The target is the ferric uptake regulation protein (Fur) from Pseudomonadota, a family of iron-responsive regulators of bacterial genes. The binder is a 63-residue minibinder. Every structure and binding effect described here was computed, and none was measured.

Target sequence: MAHNHQHCIDTAITAAERICREQGLRFTESRKRVLKIIWDNHEAIKAYDILERLQKIDRSAKPPTAYRALDFLLENGFIHRIESLNSYIGCPNPDHTHHFQLLICEKCGLVKEMDVPDLAEQLKSAAEKHNFTMHQQVIEVHGLCQECQSN

Starting binder sequence: GYYLYEVWYYEEEDSVIRVFRKRDRDRNGRPRLRDKIEITRYSPKKGRYVRSYIDSTIYLPPQ

Folding the sequences together gives this model.
């Protein structure tokens, strides 16, 4: 089946609703709207842009409404923060581990998650040699996506 | 530096949001507001209070 952006958004929302129900978490309208905003954007989106879009949907939304939603979505693995861009993307696998390896296109802003288990294990082993317990790692690889390489 | 711009309390979650703001210019001289949002709240998953941060930047008109 060909990829459909609207279908991916609906799938992400449905998954979040299921996970929240299973874990006894409140998936409020504000949290749902913020998750939709993040998934609807083709690029990583910044907190202020999320707030602006939220206020267009709900004029009564105050800045903390967006911040609380972001904090909830981050803690529960529904979104990722891209530290180098101070931006957020949706997580396609919210049931998964704390290790994130991201490919970031410098030209168009495309972000793709990849899974390199051997790398995560090597980093864990290296940290242990320094008497450091690794709980999470985030790797951001900057470069050019296939489409931007040909242009 | 940063100054405390806003504080919000949410009793239902026992959470405090502190917004620290700084006004500066980027490398190209474009004026901006930089917000550091500190959220302190109880995390049921961790069984303790946690502190998290969000960064927000607002670019101002060149006036």
């Amino acid at each position: 089946m060909a990829h459909n952006h609207q279908h991916c958004i609906d799938t992400a929302i449905t998954a979040a609703e299921r996970i929240c129900r299973e874990q006894g978490l409140r998936f409020t309208e504000s949290r749902k709207r913020v998750l939709k905003i993040i998934w609807d954007n083709h690029e990583a989106i910044k907190a202020y842009d999320i707030l602006e879009r939220l206020q267009k949907i709900d004029r009564s939304a105050k800045p903390p409404t967006a911040y609380r939603a972001l904090d909830f979505l981050l803690e529960n693995g529904f979104i990722h923060r891209i530290e180098s861009l101070n931006s957020y993307i949706g997580c396609p696998n919210p049931d998964h581990t704390h290790h994130f390896q991201l490919l970031i296109c410098e030209k168009c802003g495309l972000v793709k998650e990849m899974d390199v288990p051997d790398l995560a294990e090597q980093l864990k082993s290296a940290a242990e040699k320094h008497n450091f317990t690794m709980h999470q790692q985030v790797i951001e690889v900057h470069g050019l996506c296939q489409e931007c390489q040909s242009n | 530096g940063y100054y405390l711009y806003e504080v919000w309390y949410y009793e239902e979650e026992d959470s405090v949001i502190r917004v620290f703001r700084k006004r500066d210019r980027d490398r190209n001289g474009r004026p901006r507001l930089r917000d550091k949002i500190e959220i302190t709240r109880y995390s049921p998953k961790k069984g303790r209070y946690v502190r998290s941060y969000i960064d927000s930047t607002i670019y101002l008109p060149p006036q």

The starting design laid four strands and their loops mainly against helical residues of the target. On strand 1, binder W8 packed on target K62 and P64, while Y10 packed on P64 and R68. I17 on strand 2 covered the same P64 and R68. Binder I37, I39 and I54 gathered around target Y67, with I39 also reaching D71 and I54 reaching L70. I58 packed on target Y48.

Charge and polarity framed this greasy centre. Binder E13, in a loop, paired with target R31 and R68, and R41 on strand 3 paired with target D71 and E75. S43 and S52 hydrogen-bonded to target E75 and D71, K45 to N76, and the backbone of Y53 to R81. This design was the first incumbent, the design each round had to beat.

### Round 1: Y10H and I39P

The first mutations fell on strands 1 and 3. Y10 had packed on target P64 and R68, and I39 on target Y67 and D71. Binding with Y10H and I39P was predicted to worsen by a large margin, so the incumbent stayed. The model gave no trustworthy placement for the pair, so no new contacts could be read. Proline lacks the backbone N–H that strands use for pairing, which may have hurt at position 39.

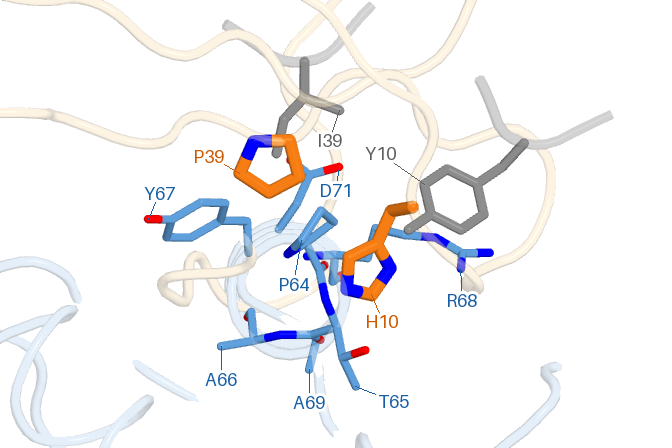
Y10H and I39P near target P64, Y67, R68 and D71, with the old side chains gray, the new ones orange and the target's residues blue; the variant is laid onto the earlier design's pose. Throughout, dashed lines are the polar contacts of just the one model drawn; the description keeps to bonds found in a majority of the models.

### Round 2: E13D and T57I

In the loop, E13 made salt bridges with target R31 and R68. On strand 4, T57 only grazed target Y48. The predicted affinity of the E13D, T57I variant, set against the incumbent, came out ahead, and it became the new incumbent. D13 kept the salt bridge with R68 but lost the one with R31, and I57 still only grazed Y48. The contacts do not explain the gain, though aspartate did preserve the negative charge facing R68.

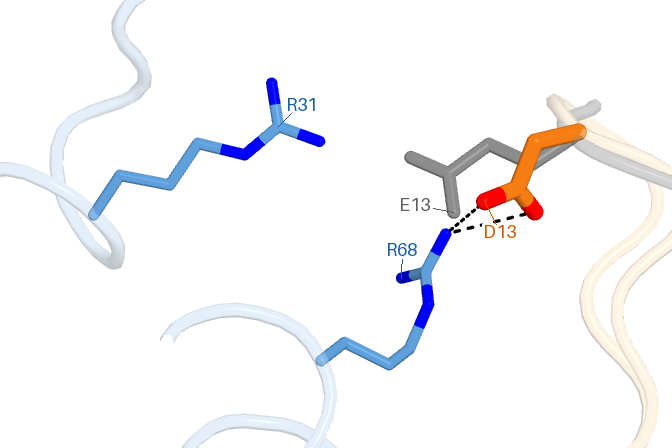
E13D beside target R31 and R68.

### Round 3: S56A and I58Q

Both mutations sat on strand 4. S56 had made only slight contact with target Y48 and Y67, while I58 packed on Y48. With S56A and I58Q in place, binding to the target was expected to increase relative to the incumbent, and the pair was carried forward. A56 now packed on Y67, and Q58 added a hydrogen bond to Y48 while still packing on it. Binder I17 lost its packing on P64. The new contacts probably helped, but the round cannot divide the credit.

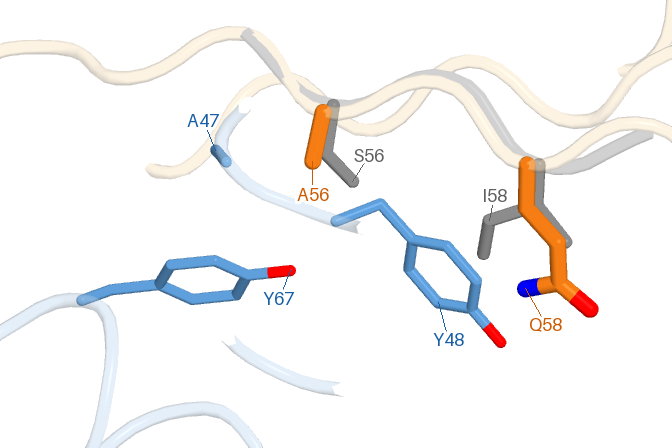
S56A and I58Q near target A47, Y48 and Y67.

### Round 4: I54W and Q58Y

I54 on strand 4 packed on target Y67 and L70; Q58, on the same strand, packed on and hydrogen-bonded to Y48. According to the structural model, I54W with Q58Y greatly decreased binding to the target, and the incumbent was kept. Neither new side chain could be placed with confidence. Both were larger aromatics, so crowding is a plausible reason.

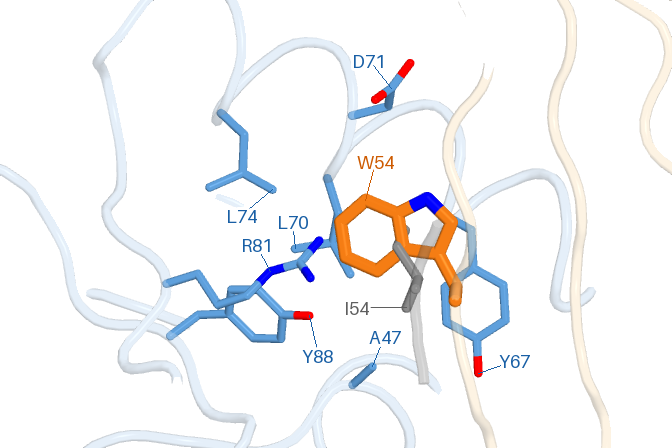
I54W near target Y67, L70, D71 and L74.

### Round 5: D13Y and R41S

D13 in the loop held a salt bridge with target R68, and R41 on strand 3 held salt bridges with target D71 and E75. D13Y with R41S was evaluated for its effect on binding, and the predicted call was strongly unfavorable. The incumbent stood. The variant had no reliable pose, but each mutation removed a charge that had faced its opposite on the target, which likely cost binding.

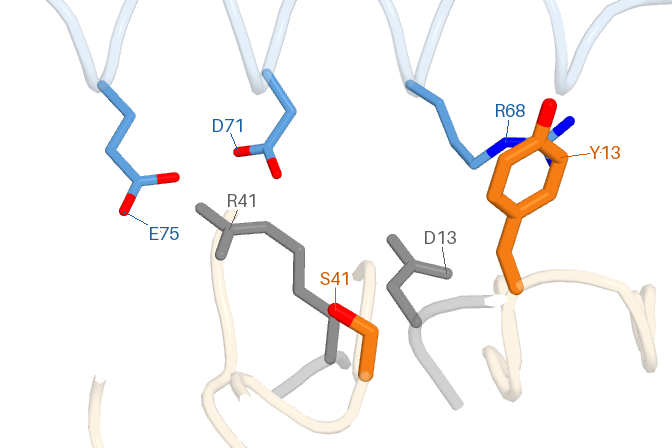
D13Y and R41S near target R68, D71 and E75.

### Round 6: W8M and I54M

W8 on strand 1 packed on target K62 and P64, and I54 on strand 4 packed on Y67 and L70. Binding with W8M and I54M was predicted to worsen, and the incumbent remained. Yet M8 kept both of its contacts, and M54 kept its own and added D71. Elsewhere in the binder, E6 gained packing on P64, E12 gained packing on R26, and S15 gained a hydrogen bond to R68, while Y10 lost P64. On balance, these contacts do not explain the decline.

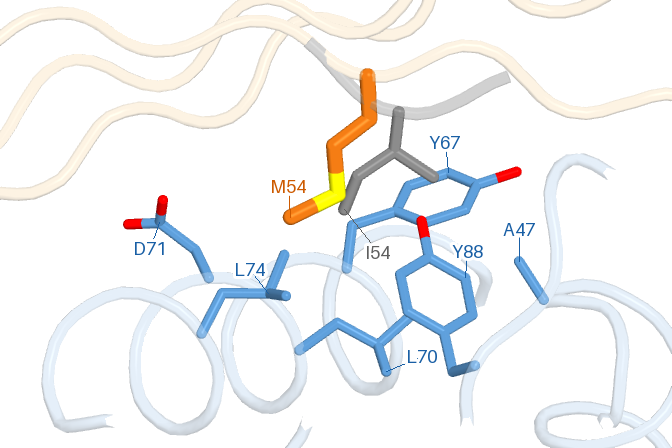
I54M near target Y67, L70, D71 and L74.

### Round 7: D13N and I37W

D13 again supplied its salt bridge with target R68, while I37 on strand 3 packed on target Y67. The affinity of the D13N, I37W variant, set against the incumbent, was predicted to come out far behind, so neither mutation was kept. The model was too unsure of the complex to show replacement contacts. Asparagine is close to aspartate in size but uncharged, so losing the attraction to R68 may have contributed.

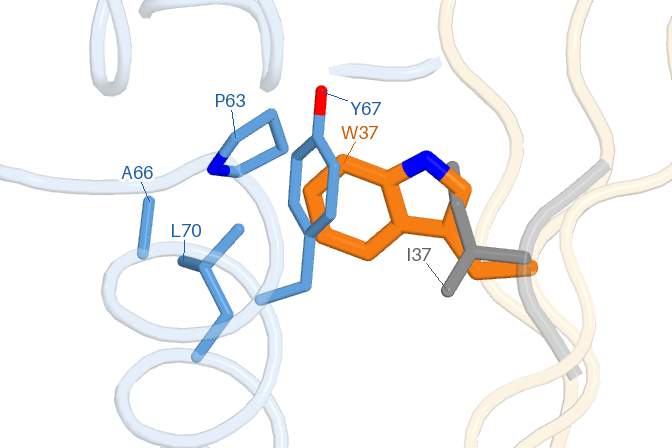
I37W near target P63, A66, Y67 and L70, laid onto the earlier design's pose.

### Round 8: Y10K and I37V

Y10 on strand 1 packed on target P64 and R68, and I37 on strand 3 packed on target Y67. Once Y10K and I37V were introduced, binding was expected to decrease sharply relative to the incumbent, which therefore stayed. V37 still packed on Y67. K10 packed on R68 but placed a like charge near it, and the salt bridges from binder E12 and D13 to R68 disappeared. I17 gained packing on P64 and Y67, and R41 on D71, without rescuing the prediction. Repulsion between K10 and R68 is the likely problem.

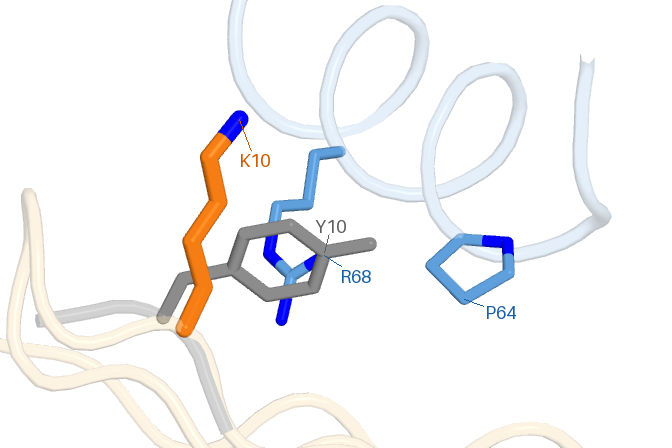
Y10K near target P64 and R68.

### Round 9: V19I and S52V

V19 on strand 2 had no steady contact with the target, while S52 on strand 4 hydrogen-bonded to target D71. According to the structural model, V19I with S52V increased binding to the target, and the variant became the incumbent. I19 just grazed P63, and V52 exchanged the hydrogen bond for packing on D71. Nearby, binder R41 gained packing on D71 and E75, and K45 on E75. This extra packing may underlie the gain, though the two mutations were never separated.

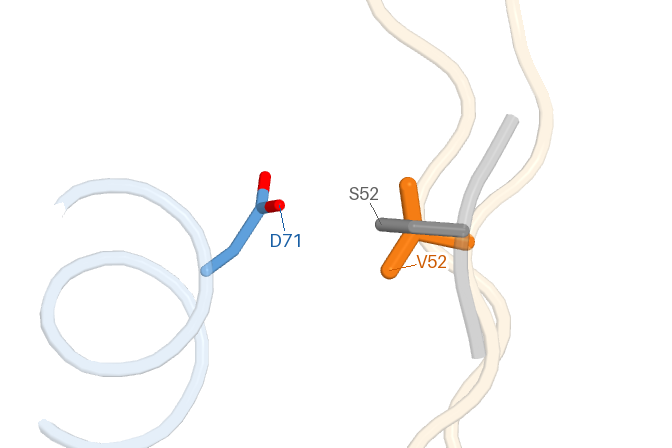
S52V beside target D71.

### Round 10: W8F and D55Y

W8 on strand 1 packed on target K62 and P64, and D55 on strand 4 formed a salt bridge with target R81. W8F with D55Y was evaluated for its effect on binding, and the predicted call was neutral; the incumbent was retained. F8 kept P64 but lost K62. Y55 gave up the salt bridge, and its backbone hydrogen-bonded to N86. V52 lost its packing on D71, and A56 its packing on Y67. Phenylalanine's retained aromatic ring may have helped preserve binding.

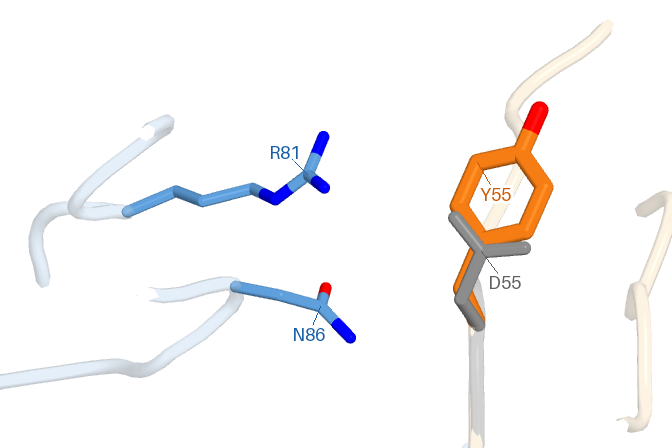
D55Y near target R81 and N86.

### Round 11: E12Y and D13H

These neighboring loop residues, E12 and D13, each formed a salt bridge with target R68. Binding with E12Y and D13H was predicted to worsen, leaving the incumbent in place. Y12 found no steady contact, H13 packed on R68, and binder R41 lost its packing on E75. Losing both negative charges that faced R68 at once is the likely reason.

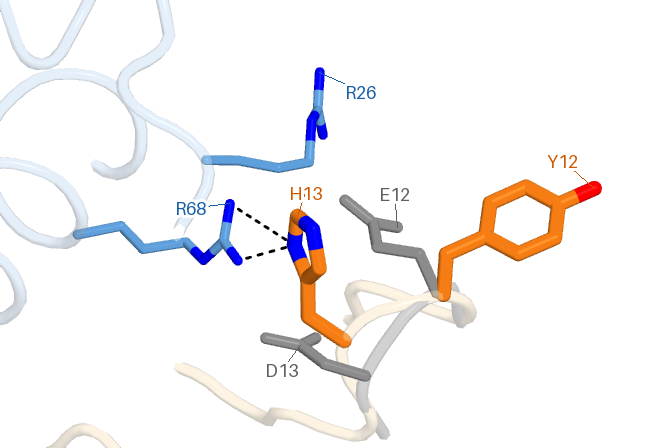
E12Y and D13H near target R26 and R68.

### Round 12: I17Q and I39H

I17 on strand 2 packed on target P64 and R68; I39 on strand 3 packed on target Y67 and D71. The affinity of the I17Q, I39H variant, set against the incumbent, was predicted to come out far behind, and the incumbent held its place. No dependable pose emerged. Both mutations put polar groups where greasy side chains had packed, which may have weakened the centre of the interface.

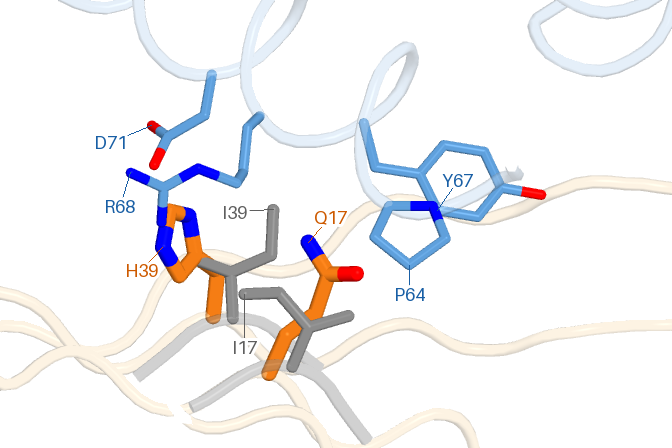
I17Q and I39H near target P64, Y67, R68 and D71.

### Round 13: E12Q and D55T

E12 in the loop paired with target R68, and D55 on strand 4 paired with target R81. With E12Q and D55T, binding was expected to stay level with the incumbent, which was not replaced. Both salt bridges went: Q12 only brushed R26, and T55 only brushed A47 and N86. D13 was unchanged and still offered R68 a negative charge, which may have cushioned the loss at position 12.

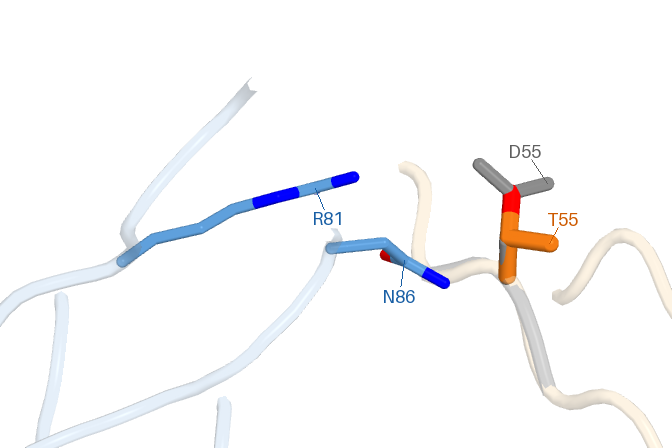
D55T near target R81 and N86.

### Round 14: I39F and R41Q

On strand 3, I39 packed on target Y67 and D71, while R41 both packed on and formed salt bridges with D71 and E75. According to the structural model, I39F with R41Q decreased binding to the target by a large margin, so the incumbent was unchanged. The variant's contacts could not be resolved. Glutamine is polar but uncharged, so it could not replace arginine's salt bridges with the two acids.

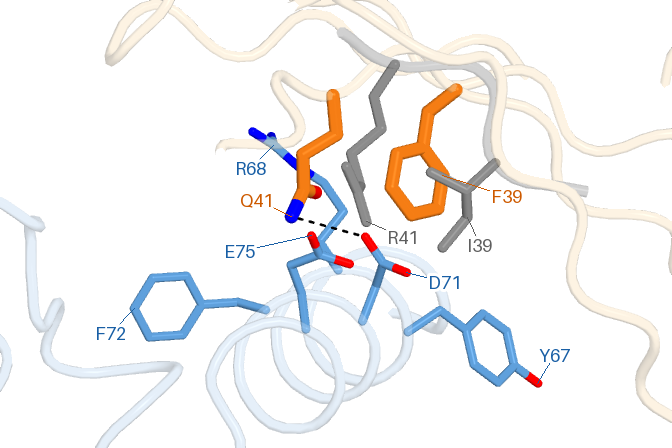
I39F and R41Q near target Y67, R68, D71 and E75.

### Round 15: D13N and D55P

D13 paired with target R68 from the loop, and D55 with target R81 from strand 4. D13N with D55P was evaluated for its effect on binding, and the predicted call was strongly unfavorable. The incumbent remained. N13 had no steady contact, while P55 packed on R81. Binder R41 lost its packing on E75, and A56 its packing on Y48. Losing the charge at 13 probably contributed, but the effect of the proline cannot be separated from it.

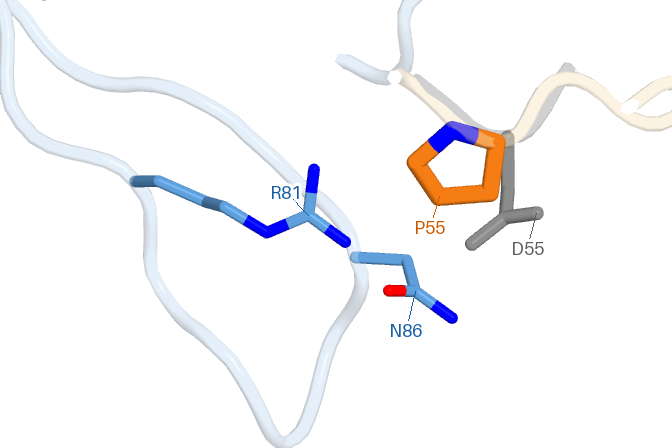
D55P near target R81 and N86.

### Round 16: W8V and I17W

W8 on strand 1 packed on target K62 and P64, and I17 on strand 2 packed on P64 and R68. Binding with W8V and I17W was predicted to worsen greatly, so the incumbent was kept. The model offered no firm pose. The pair moved the bulk from one strand to the other, and a poor fit around P64 is a reasonable guess.

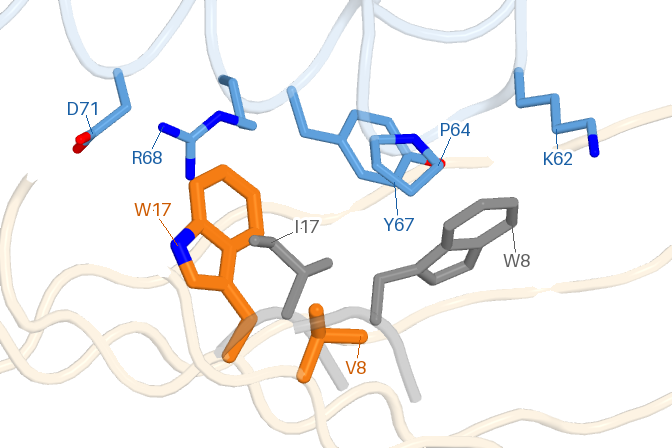
W8V and I17W near target K62, P64, Y67 and R68.

### Round 17: I57T and Q58I

These strand 4 mutations restored the starting residues at both positions. I57 had only grazed target Y48, while Q58 packed on and hydrogen-bonded to it. The affinity of the I57T, Q58I variant, set against the incumbent, was predicted to come out even, and the incumbent stayed. T57 still grazed Y48; I58 packed on it without the hydrogen bond. The preserved packing may have been enough.

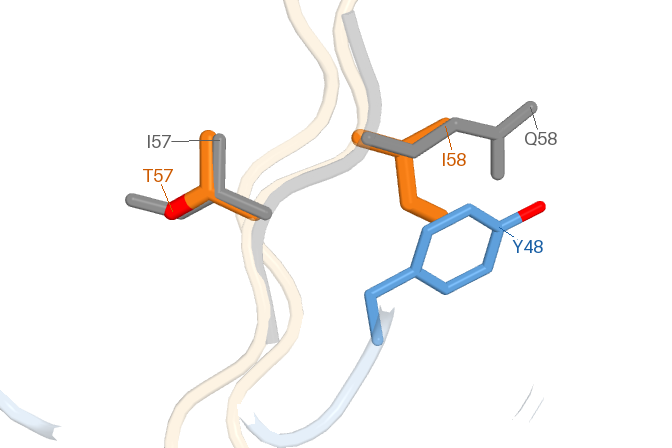
I57T and Q58I beside target Y48.

### Round 18: Y10W and R41Q

Y10 on strand 1 packed on target P64 and R68, and R41 on strand 3 packed on and formed salt bridges with D71 and E75. Once Y10W and R41Q were combined, binding was expected to decrease markedly relative to the incumbent, which was retained. The pose was again too uncertain to read. Removing the positive charge at 41 likely hurt; what tryptophan did at 10 remains unclear.

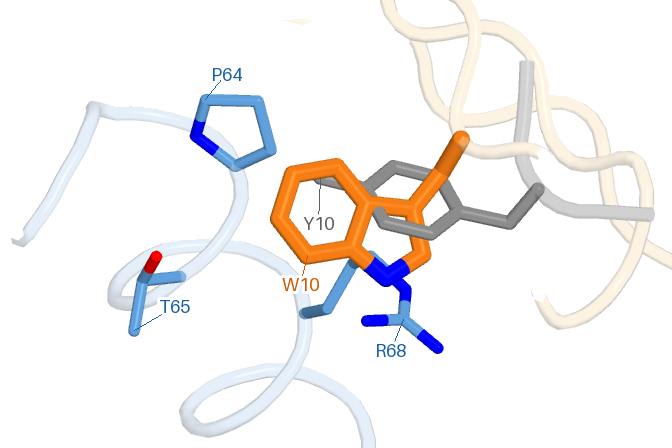
Y10W near target P64, T65 and R68.

### Round 19: S15P and Q58F

S15 on strand 2 hydrogen-bonded to target R68, and Q58 on strand 4 packed on and hydrogen-bonded to target Y48. According to the structural model, S15P with Q58F strongly decreased binding to the target, and the incumbent stood. No new contacts could be assigned with confidence. Neither replacement side chain can form a hydrogen bond, so losing those polar links may have contributed.

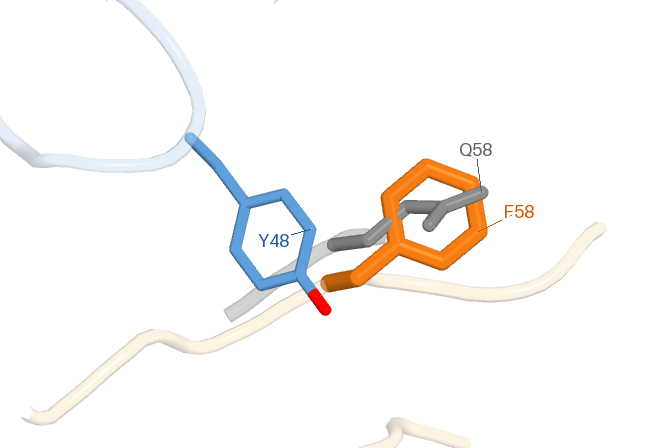
Q58F beside target Y48.

### The best design and its lessons

The best design was the one that emerged from round 9, carrying E13D, T57I, S56A, I58Q, V19I and S52V. It was predicted to bind far better than the starting design, with a confidently modelled interface.

Final binder sequence: GYYLYEVWYYEEDDSVIRIFRKRDRDRNGRPRLRDKIEITRYSPKKGRYVRVYIDAIQYLPPQ

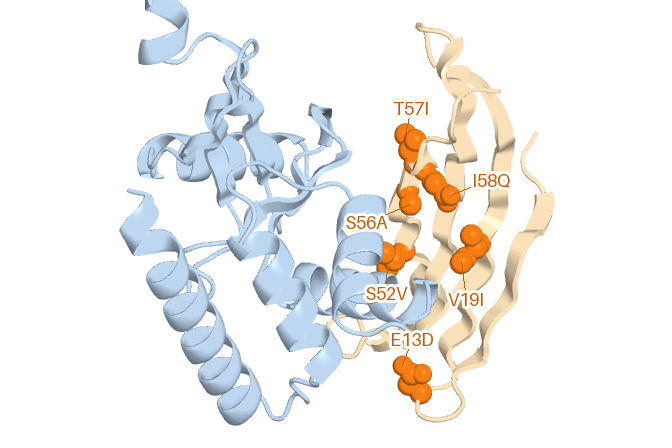
The whole final complex, with the target pale blue, the binder pale orange and the side chains that differ from the start shown as orange spheres.

The predictions favor a greasy centre over target P64, Y67 and L70, edged by charges that answer the target's own. Binder I17, I39 and I54 supply much of that centre. Every replacement tried at these positions was part of a predicted loss, whether polar, bulkier or, at 54, methionine, so medium-sized branched side chains look safest. Valine at 37 kept its contact with Y67, but its own effect was hidden by Y10K. Y10 also looks worth keeping, although its replacements were always tested in company. At position 8, the aromatic phenylalanine was part of an even result, while methionine and valine appeared in losing pairs.

For target R68, the predictions favor a negative charge at binder position 13: aspartate served well, and every uncharged or histidine variant there fell behind. Position 12 seems more forgiving while D13 remains. For target D71 and E75, a positive charge at 41 is favored, since both serine and glutamine accompanied large losses. The salt bridge from D55 to R81 looks dispensable, because tyrosine and threonine were both part of even results.

Near target Y48, either glutamine or isoleucine at 58 appears workable, whereas the larger aromatics came with large losses. Valine at 52 and alanine at 56 belonged to winning pairs, but their separate contributions are unknown. What the predictions advise against is uncharged side chains at 13 or 41, positive charge beside R68, and proline within the strands, with the caution that nearly all of these were tested alongside a second mutation.